# Minibinder interface review: a MarR family transcriptional regulator

The target is a MarR family transcriptional regulator from Pseudomonadota.

Target sequence: MQQFSNQEIAELKSRVDQIHDLLASRGDAVPPAAPRPAAAAQGDASPKPALLDQVSFSIQMRRMRRSHFGSAELSGPVWDMMLDLMLANTHGRSLSASDLATGAAVPLSSGLRMIAALERLGLVRRSIDERDRRRTIVRLTDDGIERMASYFEKIDAAWQNSRPLAA

Starting binder: MTLEEFLEEIFDKFDSIYEKNHHKNPSLGKDLLIQLILKKQRMQASKAFSEEEKREIEKGFDEYEKRFRRKIASN

The predicted pose of the binder on its target:
Amino acid sequence: MQQFSNQEIAELKSRVDQIHDLLASRGDAVPPAAPRPAAAAQGDASPKPALLDQVSFSIQMRRMRRSHFGSAELSGPVWDMMLDLMLANTHGRSLSASDLATGAAVPLSSGLRMIAALERLGLVRRSIDERDRRRTIVRLTDDGIERMASYFEKIDAAWQNSRPLAA
Amino acid sequence: MTLEEFLEEIFDKFDSIYEKNHHKNPSLGKDLLIQLILKKQRMQASKAFSEEEKREIEKGFDEYEKRFRRKIASN
């Protein structure tokens, strides 16, 4: 069941269209090979690039995760699991609990507890392979997919806001 | 600015973010991979690009993704 994908797709297209508008604007202003010293000479020393500062970047990413996912502590191995599940989802695949624990570099017992916590948050769903009961399959729920996609939209928007368009 | 130059600026930004931050952010490589995939999808869905430009976008992103995956795997 898809509930927000068409609306979210429209918002994503709008952001890509902003990139195209920048490209078209740069095309209008492209010099015939001679560099434009005035832009470089202005030495825009304003603090607007501060959001790309290495310390600011790390702090911003942690804050955005905490703000976006609420009380869930999605850090370290748990965040690695969510990333692996999202990558697998982009390829139409699922992963076993063993795959997730291996990818997060934790023992299987710790991985199972982390997966159970993610399931309680409604972000993932477990199922048992009926023909191999030793295998537990893990997938993002629809809500998990939507929240991961929305998180990455916030990251992308933060990058665009931290780099003002020259034109 | 050409489309090729625009794509190179995007990829240079991904490289810069990764090189500067991955030591303190162990999951950053995977995070950036997903971001790269989603950005490609957003550009492919845009009506602002011609079909020829979309082919160039796909080729550029696919080539860069292969390089980036090798880089993060080596760490």

All structures and outcomes here come from computation, and none is an experimental measurement.

## The binder's first two helices

The first mutant, K30H/I34L/R42K, makes predicted binding much weaker than that of the starting binder, which remains the running best. No reliable pose emerges. In the starting design, binder K30 and R42 form salt bridges with target D84 and D156, while I34 rests against target L83, M86, L87 and F152. A mostly uncharged histidine may fail to replace the lysine, but the changes cannot be separated here.

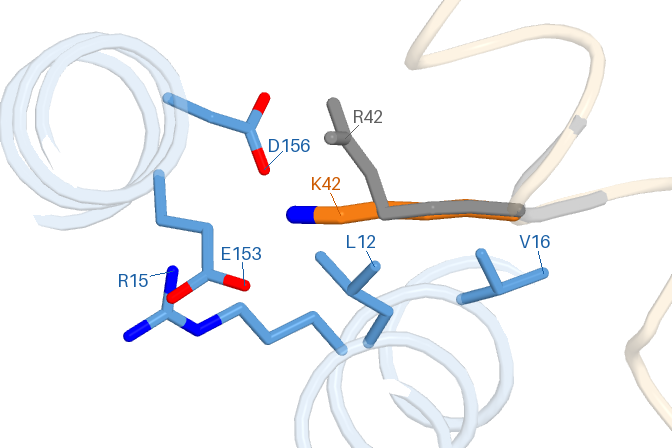
R42K, overlaid on the earlier pose near target E153 and D156, with the old side chain gray, the new one orange and target residues blue. Dashes in these pictures mark polar contacts in a single prediction; only those that persist from model to model count as bonds in the text.

With F14Y/S16E/K20R, predicted affinity rises, and this mutant becomes the running best. The binder shifts, and position 14 trades packing against target W159 for glancing contact with target D156 and Q160. Binder E16 has no steady partner, and R20 lies near the like charge of target K48. These contacts do not explain the gain.

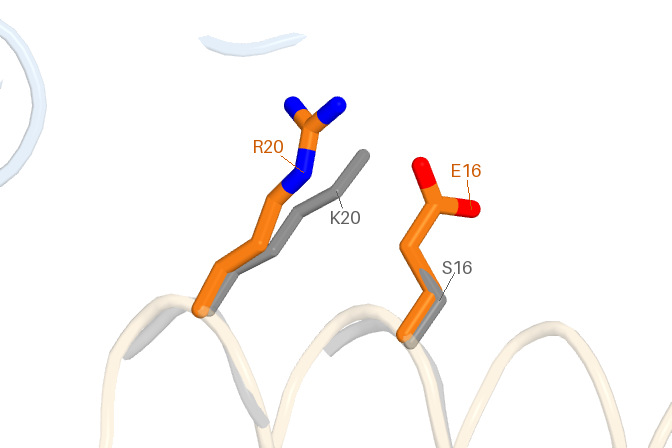
K20R and S16E, with the old binder overlaid on the new pose and no target residue near enough to draw.

I37M is predicted to impair binding severely and is dropped. In helix 2, binder I37 rests on target T90, whereas methionine also reaches target L87 and H91. The pose moves, and binder K30 replaces L33 against target L87. The longer side chain may be displacing the helix despite its extra reach.

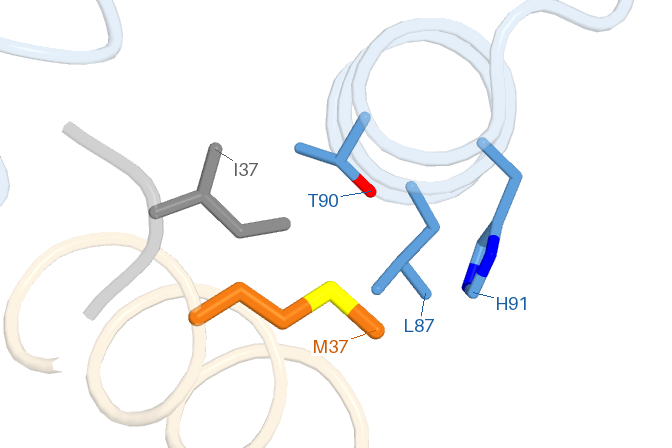
I37M beside target L87, T90 and H91.

## The binder's loops

The modelled interface deteriorates sharply with I10M/N25W/A48V, so none of these changes is kept. In the first loop, tryptophan lies against target F57 and M61 but gives up the hydrogen bond from binder N25 to target S58. Binder M10 loses a slight touch on target Q160, and V48 meets target I19. Elsewhere, binder L28 leaves target F57 and S27 loses its hydrogen bond to target D80. No single change can be blamed.

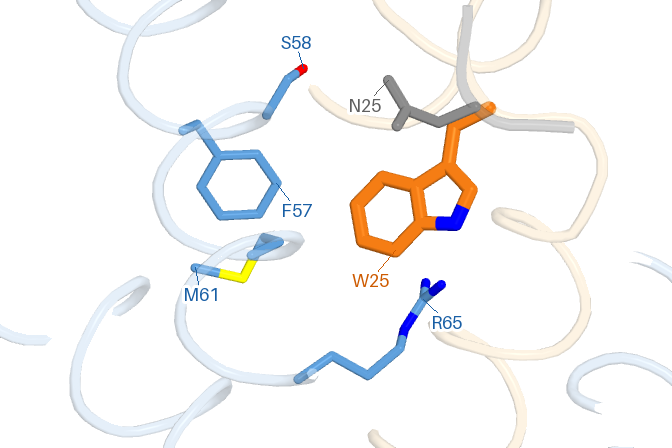
N25W among target F57, S58, M61 and R65.

F49Q is expected to hurt greatly and is set aside. Binder F49, in the loop after helix 2, has no steady target contact, yet the mutant cannot be placed with confidence. The interface offers no explanation, though the ring may support the binder's own fold.

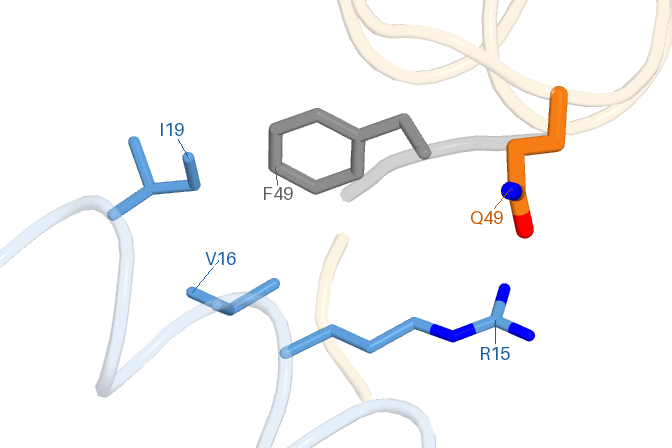
F49Q, overlaid on the earlier pose near target R15, V16 and I19.

## Around target W79, F57 and D84, and the binder's N-terminus

Predicted binding is much stronger with D31E, which joins the running best. In helix 2, binder D31 lies against target F152, while glutamate hydrogen-bonds to target W79 and rests on target L83. Its extra methylene probably brings the carboxylate within reach of the indole NH while adding nonpolar surface. As the pose adjusts, binder Y14 settles onto target W159 and Q35 bonds to the backbone of target F152.

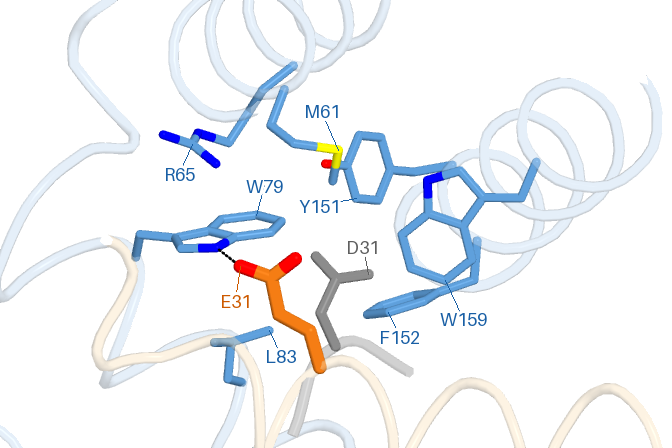
D31E with target W79, L83 and F152.

N21H leaves predicted affinity about level and is not adopted. Both side chains meet target F57 from helix 1, and histidine also reaches target D53 in a shifted pose. The position appears to accept either polar residue.

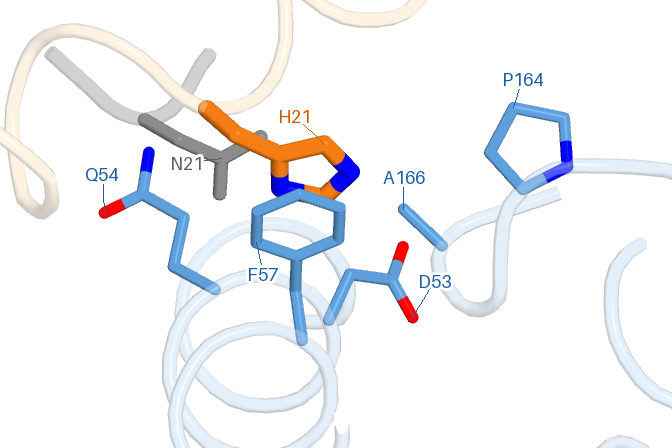
N21H next to target D53, Q54 and F57.

For K24R/K30Y/L33Q, predicted affinity falls steeply, and the running best stands. No dependable pose is found. Tyrosine cannot keep the salt bridge from binder K30 to target D84, glutamine replaces a leucine that lay against target L87, and binder K24 only grazed target S58. As in the first mutant, losing K30 is a plausible but unisolated cause.

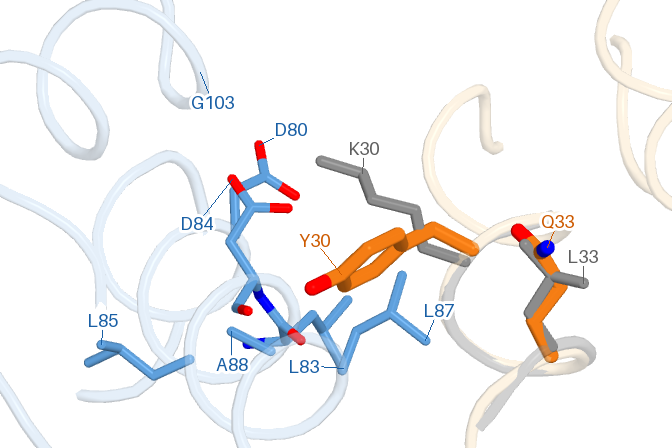
K30Y and L33Q, overlaid on the earlier pose by target L83, D84 and L87.

M1H makes no appreciable difference to predicted binding and is left out. The binder's first residue goes from no steady contact to brushing target N6, consistent with a terminus that contributes little.

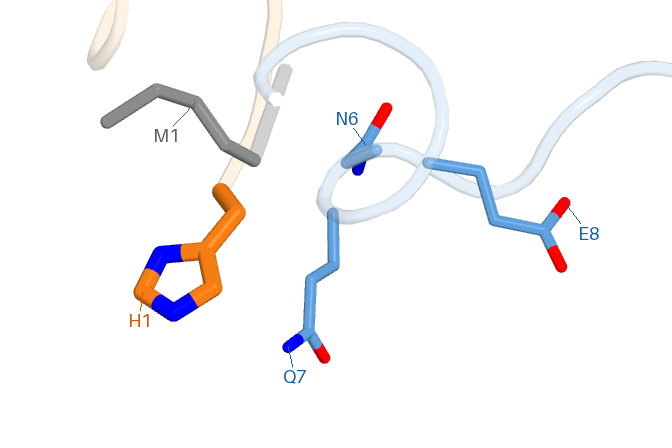
M1H near target N6, Q7 and E8.

## The hydrophobic surfaces and their edges

L28Q/A45I/E53Q is expected to hurt and is not kept. Binder L28 in helix 2 sits against target F57, but the polar glutamine only skims target F57 and W159. In helix 3, E53Q removes a salt bridge to target R15, while binder position 45 has no steady contact either way. The pose shifts, and binder N25 loses target F57 and S58. Any of these losses could contribute.

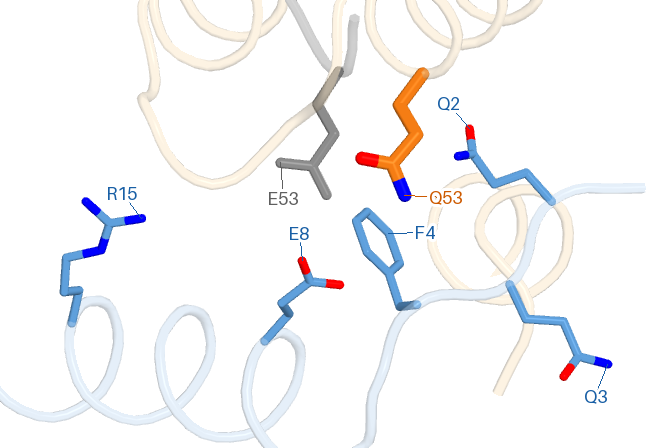
E53Q near target F4, E8 and R15.

Predicted binding is far weaker with I17F, which is discarded. Phenylalanine meets the same target residues as isoleucine, F57 and W159, but the binder moves. Its N21 and N25 leave target F57, and Y14 loses a hydrogen bond to target D156. The ring is probably too bulky for this spot on helix 1.

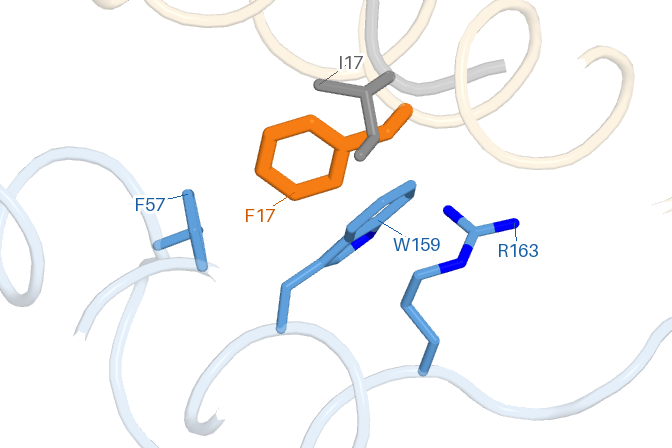
I17F with target F57, W159 and R163.

The modelled interface is about as good with K13R/E16D/Q35S, and the running best is unchanged. Binder R13 hydrogen-bonds to target S162 and the backbone of W159, which lysine only grazed, while D16 loses a faint touch on target P164. Binder S35 trades target F152 and D156 for W159, and Y14 loses its hold on target D156 and W159. Gains and losses may cancel.

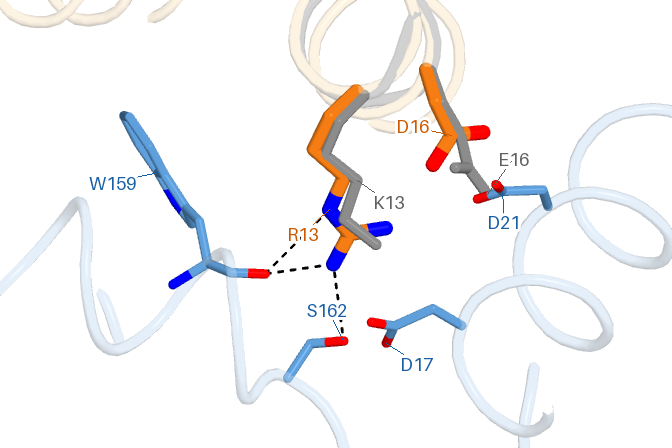
K13R and E16D, with the old binder overlaid on the new pose, near target D17, D21, W159 and S162.

I34L alone has little effect on predicted affinity and is not carried forward. Leucine keeps target M86, L87 and F152 while losing L83, so a similar aliphatic side chain seems to suffice. This points toward K30H or R42K as the problem in the first mutant, although the background now differs.

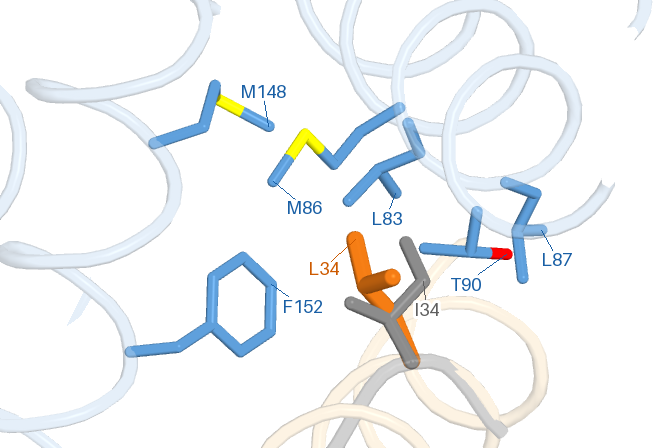
I34L against target L83, M86, L87 and F152.

K13M/A45F/F49A is predicted to impair binding heavily and is dropped. Binder position 13 leaves the area around target W159 for target H20, F45 finds no steady partner, and position 49 goes from brushing target R15 and I19 to brushing E8. In the shifted pose, binder Y14 loses target D156 and W159. Removing the ring at 49 may matter, as with F49Q, but this mutant cannot establish that.

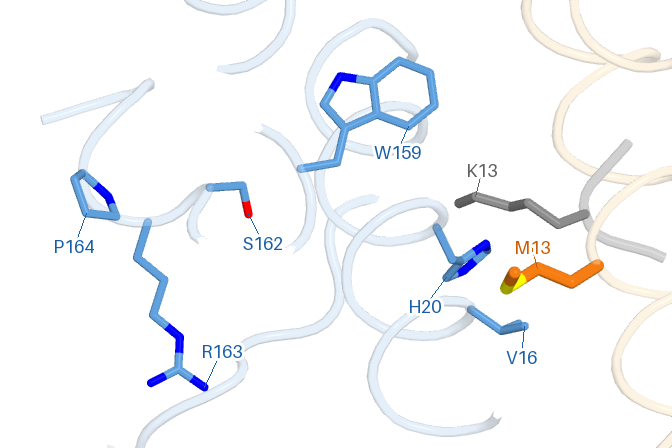
K13M with target H20, W159 and S162.

## Helix 2 and its flanking loops

The modelled interface improves with N25Y/L32I/Q35A, making it the running best. Binder Y25 lies along target F57, S58 and M61 and hydrogen-bonds to target R65 instead of S58. Tyrosine offers a ring with a polar tip, and the earlier tryptophan made no such bond. Binder I32 keeps the contact with target W159, while A35 keeps target D156 but releases F152. Helix 1 gains contacts with target W159 and Q160, and binder S27 loses its bond to target D80. The credit belongs to the combination.

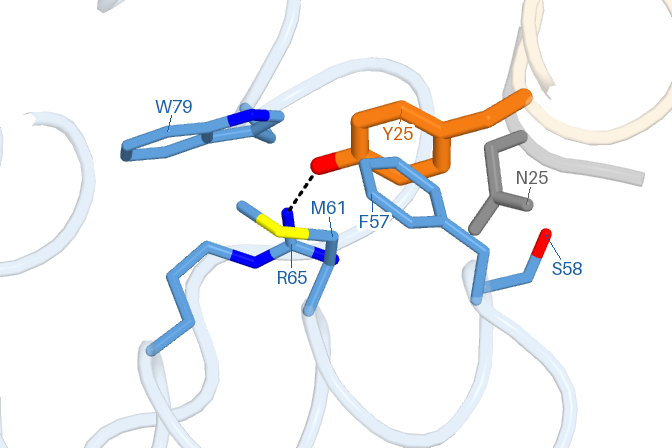
N25Y among target F57, S58, M61 and R65.

Predicted affinity falls drastically with I34K, which is not retained. The mutant has no trustworthy pose. Binder I34 sits against target L83, M86, L87 and F152, and since leucine is tolerated, the likely cost is placing a charge in this hydrophobic patch.

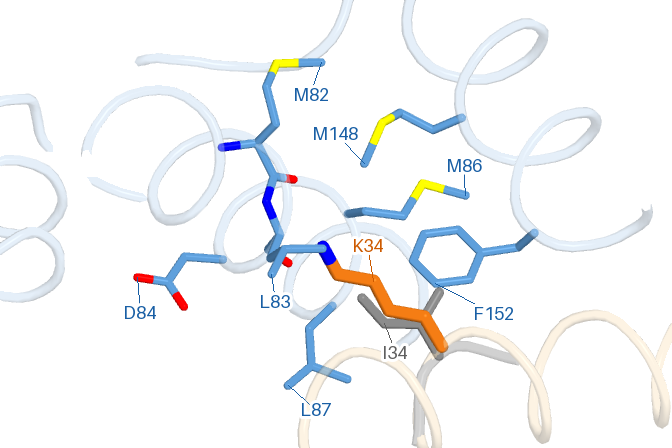
I34K, overlaid on the earlier pose among target L83, M86, L87 and F152.

F49Y is expected neither to help nor to hurt, so phenylalanine stays. Tyrosine just grazes target P35, and the shifted pose adds contacts with target L23 and L165 to no net benefit. Set beside the glutamine and alanine mutants, this suggests that binder position 49 needs an aromatic ring.

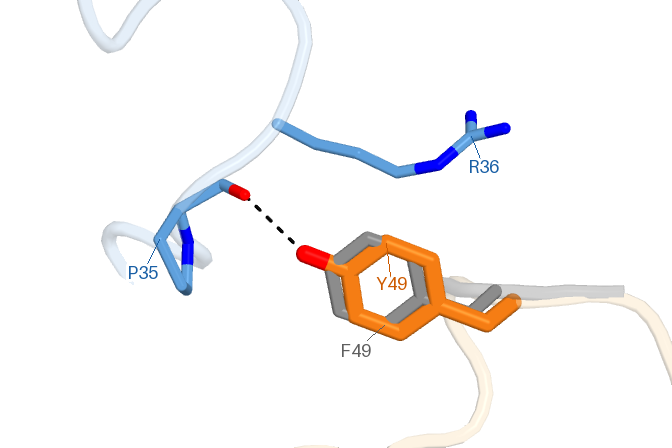
F49Y, with the old binder overlaid on the new pose, near target P35 and R36.

## What the target wants from a binder

The best design overall carries F14Y/S16E/K20R/N25Y/D31E/L32I/Q35A. Its interface is modelled with confidence, and its predicted binding is much stronger than at the start.

Final binder: MTLEEFLEEIFDKYDEIYERNHHKYPSLGKEILIALILKKQRMQASKAFSEEEKREIEKGFDEYEKRFRRKIASN

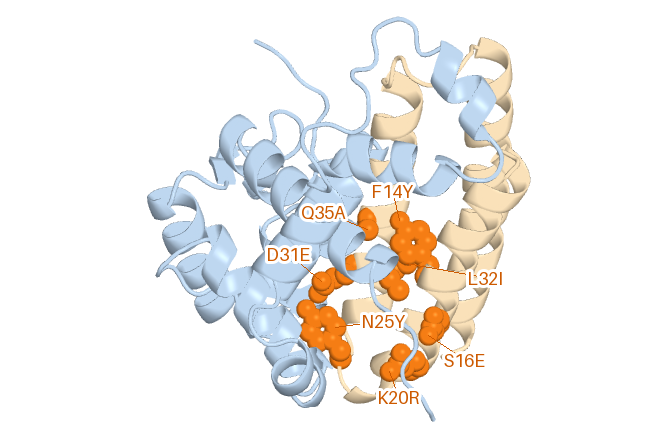
The final complex, with the target pale blue, the binder pale orange and side chains that differ from the start as orange spheres.

The predictions favor aliphatic side chains of moderate size on the target's hydrophobic surfaces. Binder I17, L28 and I32 cover the area of target F57 and W159, isoleucine or leucine at 34 fills the patch around target M86, L87 and F152, and I37 and L38 extend the coverage to target T90 and A149.

Among polar contacts, the clearest preference is glutamate at binder position 31, reaching target W79. The favored design also keeps positive charges at binder positions 30, 39 and 42, opposite target D84 and D156. Its tyrosines at 14 and 25 combine packing with hydrogen bonds to target D156 and R65, though neither was tested alone.

The predictions argue against phenylalanine at binder position 17, methionine at 37, lysine at 34 and loss of the aromatic ring at 49. Replacing binder K30 or making L28 polar also looks risky, on evidence from combined changes only. Extra contacts at the edges, as from binder positions 1 and 21, bring no predicted gain.